# Nanobody designs against ferrous iron transport protein A

The target is ferrous iron transport protein A from Chloroflexota: MPHETRRSRLSRESAPQNENPSEQLLPLSELESGQQATFVELRGGWGMKGRITSLGFTPGVSILMIQNYGWGPLIVEVRGTRVALGRHEANRILVQRSPS

The starting nanobody, numbered sequentially along the chain: EVQLVESGGGTVQPGGSLRLSCEVSGTIVSENMVGWDRQAPGKQRELVATILPDGDANYADSVKGRFAISRDKDKNTVYLEMNNLKPEDTAVYYCDVWLNFGGIMVLNDSWGQGTQVTVSS

In silico complex, binder last:
Amino acid sequence: MPHETRRSRLSRESAPQNENPSEQLLPLSELESGQQATFVELRGGWGMKGRITSLGFTPGVSILMIQNYGWGPLIVEVRGTRVALGRHEANRILVQRSPS
Amino acid sequence: EVQLVESGGGTVQPGGSLRLSCEVSGTIVSENMVGWDRQAPGKQRELVATILPDGDANYADSVKGRFAISRDKDKNTVYLEMNNLKPEDTAVYYCDVWLNFGGIMVLNDSWGQGTQVTVSS
């Protein structure tokens, strides 16, 4: 069943070409090693908000996935600092994949 | 200031065993995540094992069942026991400390010299 969730989309992109994954929002946990994305927001789990903000997770910042093996902690780079996150934390961080 | 000294490397035949040590000063290993990385010639650095403050350990698939990470709180030291060693385990091994920032681990920039492990017949 397709799910129409376009009520809050504020992007000004031209009509999408269907196969442009760079405009997709996804949890940080789904970013593959070597991929880059832009931090959008923390979804739920507001207890960690102050901590990740202090580490440079602010709207629009670039995140590089250093290691995501599908198991164990994820390792990302933000503002030149490497950070290890649990999968539960990474699932709550929404990012937008950068165009290559 | 965090300082790291790796030791315990050497040359062994396939099937052999080694125990690496990482002596840490400037922080408490049991309060942080500690990891072991390796870098083989011409290869990217690879994280092979981690131990979290609660004692949970994680391993790369390539070493699971053969390597074991542990720590000694009294000596502030982390170990990597490597068993059934294979030629592909040949690398310089480094430990790293990830400082615990409220449950989020941040890589500390200090590095030791590493310790060479060579597996050859």
């Amino acid at each position: 069943m397709p799910h129409e969730t376009r009520r809050s989309r504020l992007s000004r992109e031209s009509a999408p070409q269907n196969e442009n994954p760079s405009e997709q929002l996804l949890p940080l946990s789904e970013l593959e090693s070597g991929q880059q994305a832009t931090f959008v927001e923390l979804r739920g789990g507001w207890g960690m908000k102050g901590r990740i903000t202090s580490l440079g997770f602010t709207p629009g910042v670039s995140i590089l996935m250093i290691q995501n093996y599908g198991w164990g902690p994820l390792i990302v780079e933000v503002r030149g600092t490497r950070v290890a996150l649990g999968r539960h934390e990474a699932n709550r961080i929404l990012v937008q994949r950068s165009p290559s | 200031e965090v300082q790291l000294v790796e030791s315990g490397g050497g040359t062994v035949q396939p099937g052999g065993s080694l125990r690496l040590s990482c002596e840490v000063s400037g922080t408490i290993v049991s309060e942080n995540m500690v990891g072991w990385d390796r870098q083989a010639p011409g290869k990217q650095r690879e994280l092979v094992a981690t131990i979290l403050p609660d004692g949970d350990a994680n391993y790369a698939d390539s070493v699971k069942g053969r390597f074991a990470i542990s720590r000694d709180k009294d000596k502030n030291t982390v170990y990597l026991e490597m068993n059934n060693l294979k030629p592909e385990d040949t690398a310089v091994y480094y430990c790293d400390v990830w400082l615990n920032f409220g449950g989020i681990m941040v890589l500390n920039d200090s590095w030791g010299q590493g310790t060479q492990v060579t597996v050859s017949s």

All structures and binding effects here are computed, and none of these nanobodies has been made or tested.

## M33L/W98F/N100D/N108S

How does the nanobody fare with M33L in CDR1 and W98F/N100D/N108S in CDR3?

It scores below the starting design. Originally, binder M33 rests against target P73 and A84, and binder W98 covers target I75, R82, V83 and A84, while N100 and N108 have no lasting contacts. The smaller phenylalanine may cover that patch less well, but the variant has no reliable pose in which to check this.

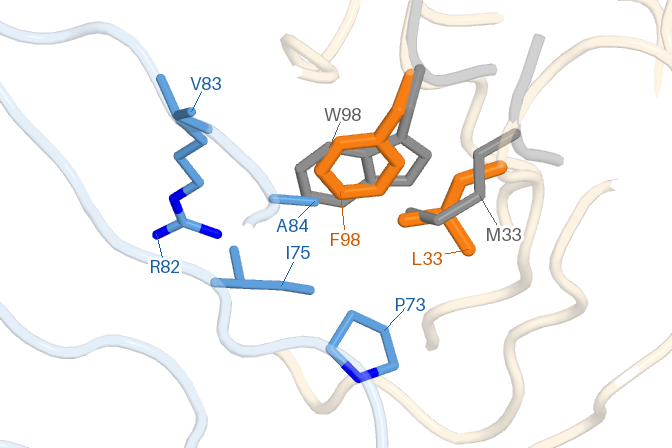
W98F and M33L near target P73, I75, R82, V83 and A84, with old side chains gray, new ones orange and target residues blue. These views use one predicted model apiece and draw its polar contacts as dashes; the text follows the consensus of the predictions, so the two can differ.

## Y59W/M105I

What happens with Y59W in CDR2 and M105I in CDR3?

Predicted affinity falls sharply. Binder Y59 only grazes target W71, whereas M105 lies against target A84 and forms a backbone-to-backbone hydrogen bond with it. Isoleucine branches close to the backbone and might crowd this pairing, though the new complex is too uncertain to implicate either change.

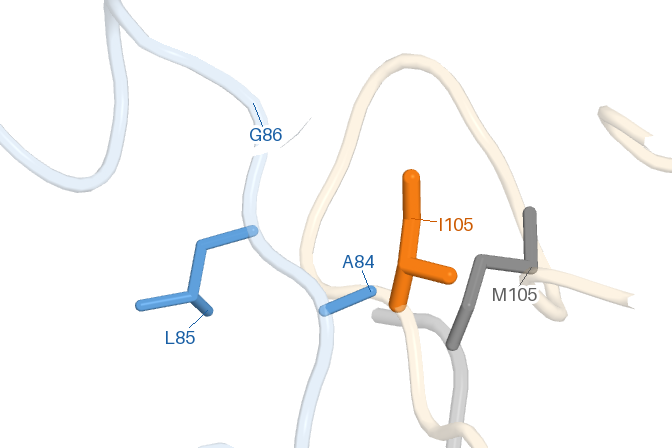
M105I beside target A84, L85 and G86.

## M33Y/Y59V

What is the effect of tyrosine at CDR1 position 33 and valine at CDR2 position 59?

The design scores far below the start and has no dependable pose. A rigid aromatic ring may fit poorly where flexible M33 meets target P73 and A84. Valine also removes the ring that brushes target W71, so the cause remains open.

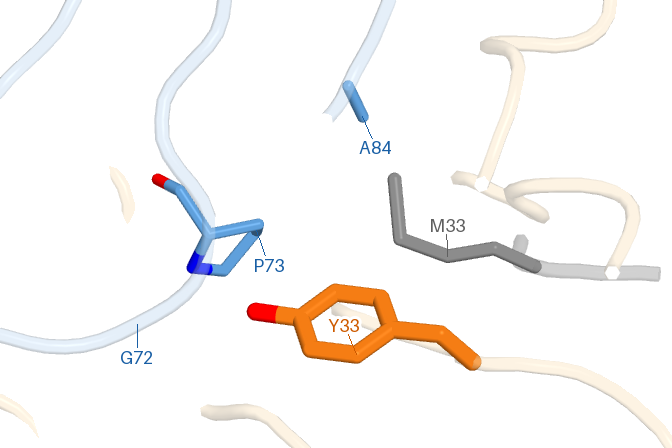
M33Y near target G72, P73 and A84.

## M33L/F101W

How does M33L do when paired with F101W in CDR3?

Predicted affinity decreases. In the starting design, binder F101 leans on target helix residues R51 and L55. Tryptophan enlarges that ring, while leucine puts a shorter, branched side chain by target P73 and A84. The model cannot place this variant confidently, leaving the effect of each unclear.

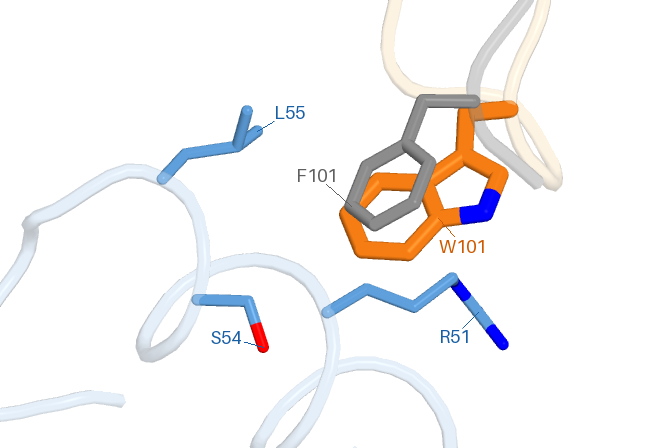
F101W beside target R51, S54 and L55.

## M33L/V34L/F101Y/N108S

What follows from M33L/V34L in CDR1 together with F101Y/N108S in CDR3?

There is a large fall in predicted affinity, so the start remains the best design so far. Binder V34 and N108 have no regular partner on the target. The other changes alter the packing on target P73 and A84 and add a hydroxyl to the ring by target R51 and L55. Without a trustworthy pose, these contacts cannot explain the loss.

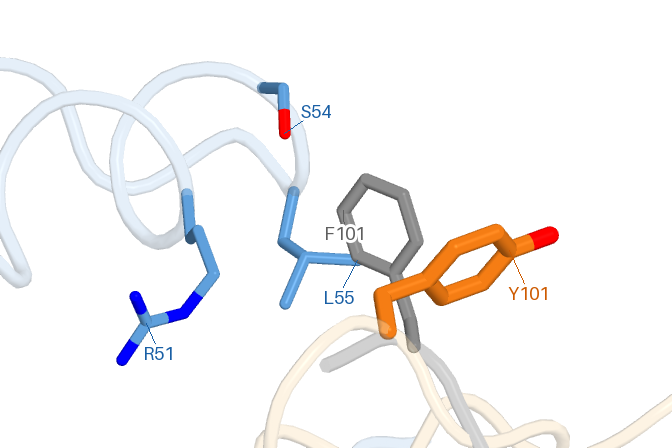
F101Y near target R51, S54 and L55.

## W98Y/M105W

What comes of changing two CDR3 residues, W98 to tyrosine and M105 to tryptophan?

This design scores above the start, and both changes are carried forward. Binder Y98 keeps target I75 and R82 but gives up V83 and A84. W105 retains the packing and backbone hydrogen bond with target A84.

In the framework, binder D37 gains a salt bridge with target R82, and L47 meets target Q67. Binder N58 loses touch with target G72, as does I104 with target L55. The rings may let the nanobody settle with better charge pairing, but neither can be credited alone.

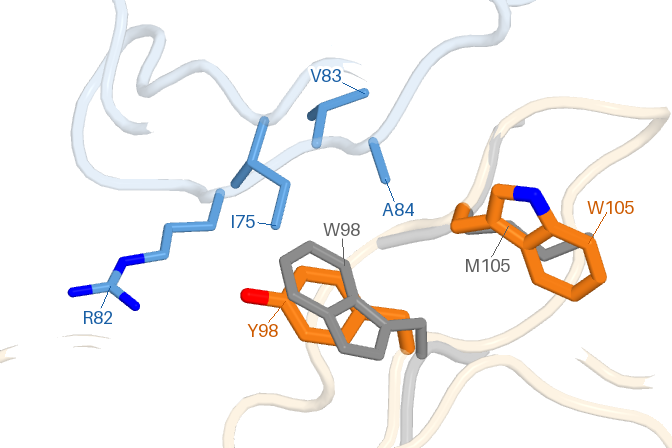
W98Y and M105W beside target I75, R82, V83 and A84.

## V34L/N58H/F101W/L107R

How does the best design so far respond to V34L in CDR1, N58H in CDR2 and F101W/L107R in CDR3?

Predicted affinity rises, and all four changes are kept. Binder H58 adds target Y69 to the W71 contact that asparagine makes, plausibly because its ring suits aromatic neighbors. W101 stays on target R51 and L55 and gains a backbone hydrogen bond to R51. Binder L47 also reaches target I66, while L34 remains outside the interface.

Binder R107 preserves leucine's packing and backbone pairing with target R82, although it brings two positive charges close together. V34L and F101W both appear in earlier, lower-scoring designs, so a poor combination does not rule out its parts.

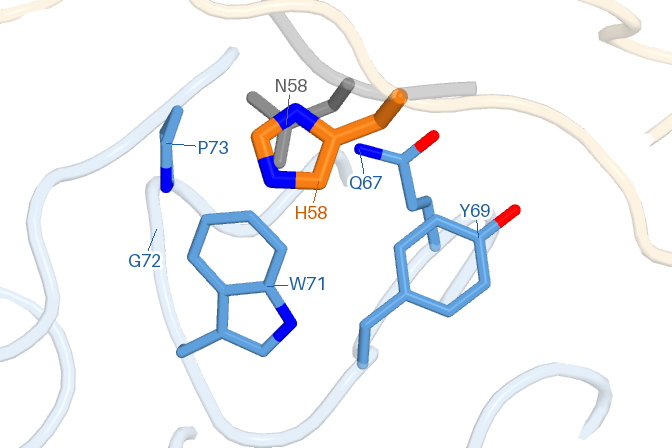
N58H near target Q67, Y69, W71, G72 and P73.

## G102D/G103H/I104F/R107D

What does rebuilding CDR3 with G102D/G103H/I104F/R107D do?

Predicted affinity drops steeply. Binder D102 replaces glycine's backbone hydrogen bond to target R51 with packing and a salt bridge. H103 only skims the target. F104 extends isoleucine's contact with target L85 to I52, L55, V83 and E89. D107 keeps the backbone pairing with target R82 and removes a like charge, but binder R45 now approaches R82.

These mostly attractive contacts do not account for the result. One possibility is that the loop needs its glycines to bend comfortably.

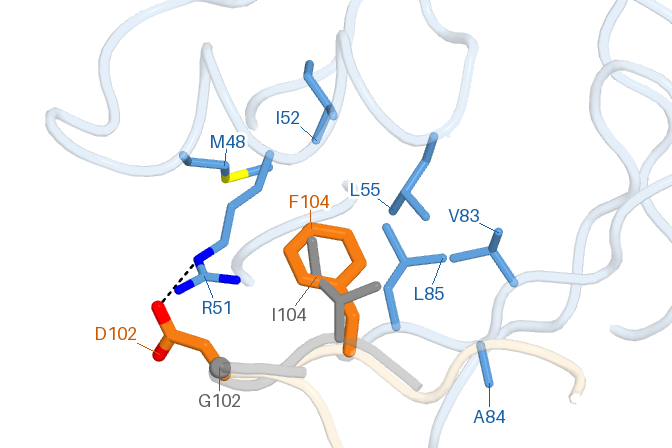
I104F and G102D among target M48, R51, I52, L55, V83, A84 and L85.

## L52T/Y59S

What happens when CDR2 takes two smaller, polar residues, L52T/Y59S?

Predicted affinity increases, making this the best design so far. Binder T52 touches target P73, as leucine does. S59 has no persistent contact, giving up the backbone hydrogen bond that Y59 makes to target Y69 in the preceding best design. Meanwhile, binder D96 gains a salt bridge with target R82. Less bulk in CDR2 may allow a better overall fit, though the two changes are not separated.

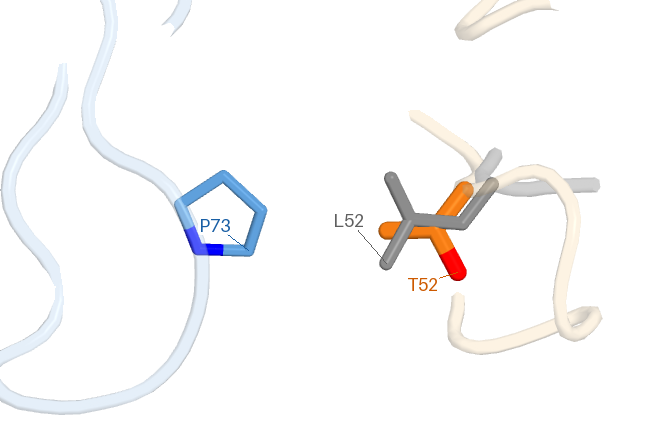
L52T beside target P73.

## T50L/R107K

How do T50L in CDR2 and R107K in CDR3 affect the design?

It scores far below the best design so far. Binder T50 hydrogen-bonds to target Q67, which leucine's side chain cannot do, and L50 lies against target I75 instead. K107 keeps the packing and backbone pairing with target R82.

The nanobody shifts: M33 moves from target I75 to P73, W101 makes a backbone hydrogen bond to target R51, and D96 loses its salt bridge. Losing the polar anchor at Q67 may contribute to the fall.

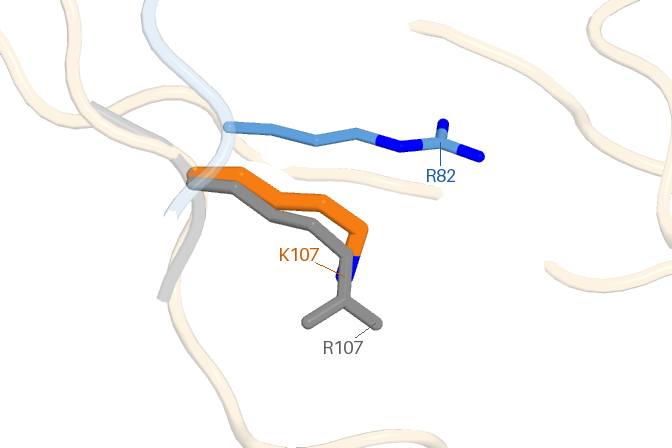
R107K next to target R82.

## Y98D/G102W

What is the result of Y98D/G102W, both in CDR3?

Predicted affinity decreases greatly, and no convincing pose emerges. In the best design so far, binder Y98 rests on target I75 and R82 and hydrogen-bonds to R82. Aspartate offers a complementary charge but cannot supply the ring's broad surface. Tryptophan at 102 may also strain the loop where glycine's backbone bonds to target R51.

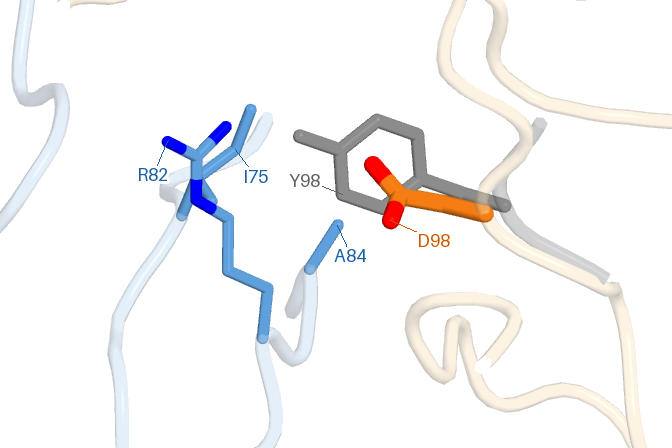
Y98D near target I75, R82 and A84, with the variant overlaid on the earlier design's pose.

## Y98I/W101N/G102E/R107I

How does CDR3 fare with Y98I/W101N/G102E/R107I?

This combination scores far below the best design so far. It removes the rings that cover target I75, R82, R51 and L55, replaces the flexible G102, and puts a branched residue at the backbone pairing with target R82. Any of these could matter, and the pose is too uncertain to tell.

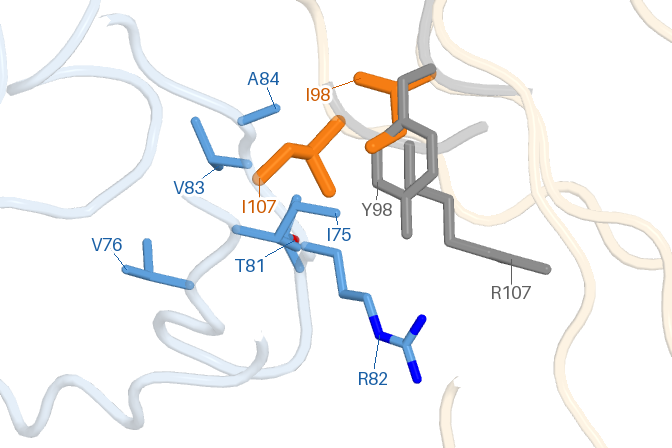
R107I and Y98I near target I75, T81, R82, V83 and A84, with the variant superimposed on the earlier design's pose.

## W101Y/W105M/R107L/N108S

What if CDR3 takes W101Y/N108S while positions 105 and 107 return to methionine and leucine?

Predicted affinity falls a long way, and the pose shifts. Binder Y101 still meets target R51 and L55 and adds a hydrogen bond to S54. M105 keeps its backbone bond to target A84 but loses tryptophan's packing there. L107 holds the contacts with target R82, and S108, like asparagine, has no steady partner. The lost tryptophan surface may outweigh the new hydrogen bond and the relief from like charges.

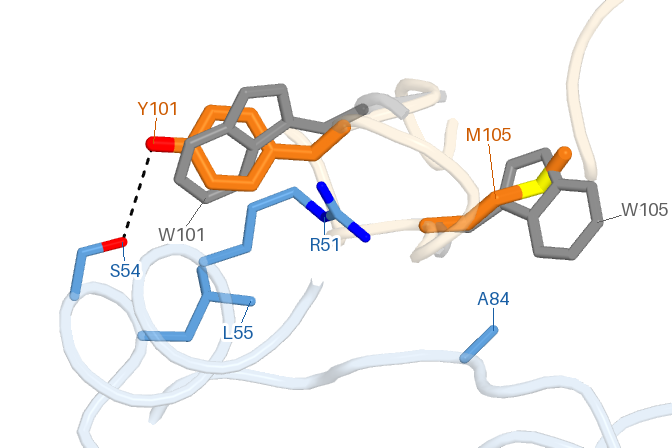
W101Y and W105M beside target R51, S54, L55 and A84.

## M33L/A57T

What does M33L in CDR1 do alongside A57T in CDR2?

Predicted affinity is essentially unchanged, and the best design so far stays in place. Binder L33 touches target P73 instead of methionine's I75 and A84, and neither residue at 57 engages the target. Binder D56 gains contact with target W71 and W101 a backbone hydrogen bond to target R51, while D96 loses its salt bridge. These shifts may offset one another, and leucine at 33 appears tolerable in this setting.

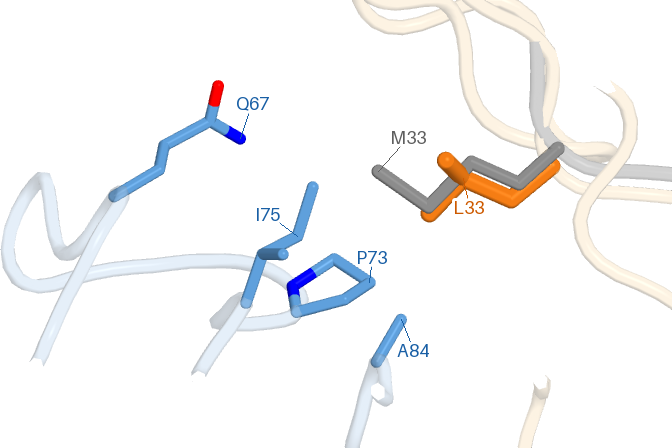
M33L near target Q67, P73, I75 and A84.

## H58S/Y98L/G102Y/V106S

What follows from H58S in CDR2 with Y98L/G102Y/V106S in CDR3?

A large decrease in predicted affinity follows, with no reliable placement on the target. The changes remove the binder's rings at target Y69, I75 and R82, add bulk at G102, and put polar serine where V106 meets target L55. Weaker packing and a stiffer loop are both plausible causes.

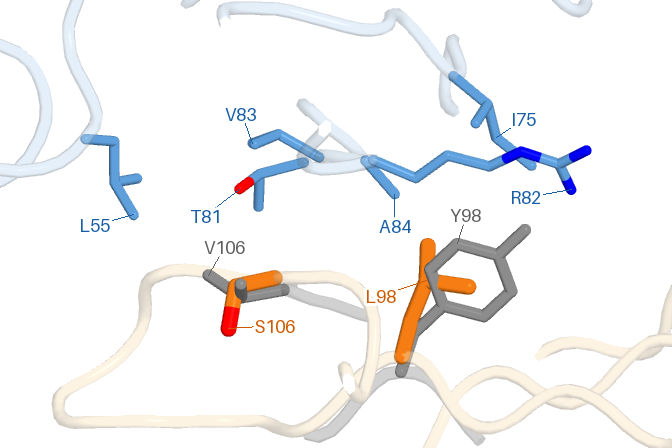
Y98L and V106S near target L55, I75, R82, V83 and A84, with the variant placed on the earlier design's pose.

## T50N/R107S

How does the design do with T50N in CDR2 and R107S in CDR3?

It scores far below the best design so far. Binder N50 preserves the hydrogen bond to target Q67, S107 keeps the packing and backbone pairing with target R82, and W101 gains a backbone hydrogen bond to target R51. However, R82 loses both its salt bridge with binder D96 and its hydrogen bond with Y98. That weakened network may matter, although the salt bridge also disappears in M33L/A57T without a penalty.

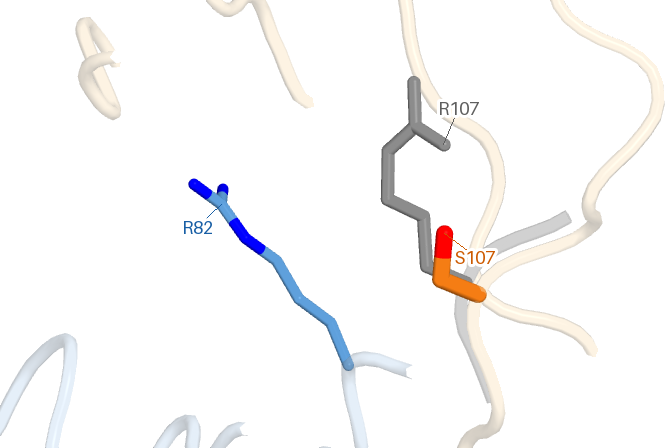
R107S beside target R82.

## What the target wants from a binder

The best design overall carries V34L/L52T/N58H/Y59S/W98Y/F101W/M105W/L107R. It scores far above the start, and its interface is predicted with confidence.

Its sequence is: EVQLVESGGGTVQPGGSLRLSCEVSGTIVSENMLGWDRQAPGKQRELVATITPDGDAHSADSVKGRFAISRDKDKNTVYLEMNNLKPEDTAVYYCDVYLNWGGIWVRNDSWGQGTQVTVSS

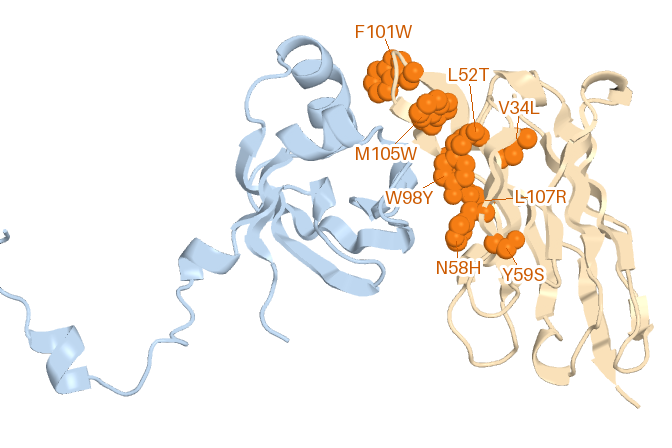
The final complex, with the target pale blue, the binder pale orange and side chains that differ from the start shown as orange spheres.

The predictions favor a CDR3 whose backbone pairs with the target's strand, through binder 105 to A84 and binder 107 to R82. Target R82 is the hub, met by acidic binder D37 and D96 and by the ring and hydroxyl of Y98. Arginine at binder 107 is tolerated despite its charge, and every design replacing it scores far lower, always with other changes present.

Large aromatic side chains are favored at binder 101, against target R51 and L55, and at 105, against A84. Hydrophobic I104 and V106 cover target L85 and L55, while M33 meets I75 and A84. Around this core, binder L47 rests on target I66 and Q67, the small, polar T50 bonds to Q67, compact T52 meets P73, and the H58 ring lies against Y69.

The predictions argue against replacing G102, removing the ring at 98, or trading the tryptophans for smaller residues, though each lesson comes from combined changes. Extra contacts and matching charges do not by themselves ensure higher predicted affinity.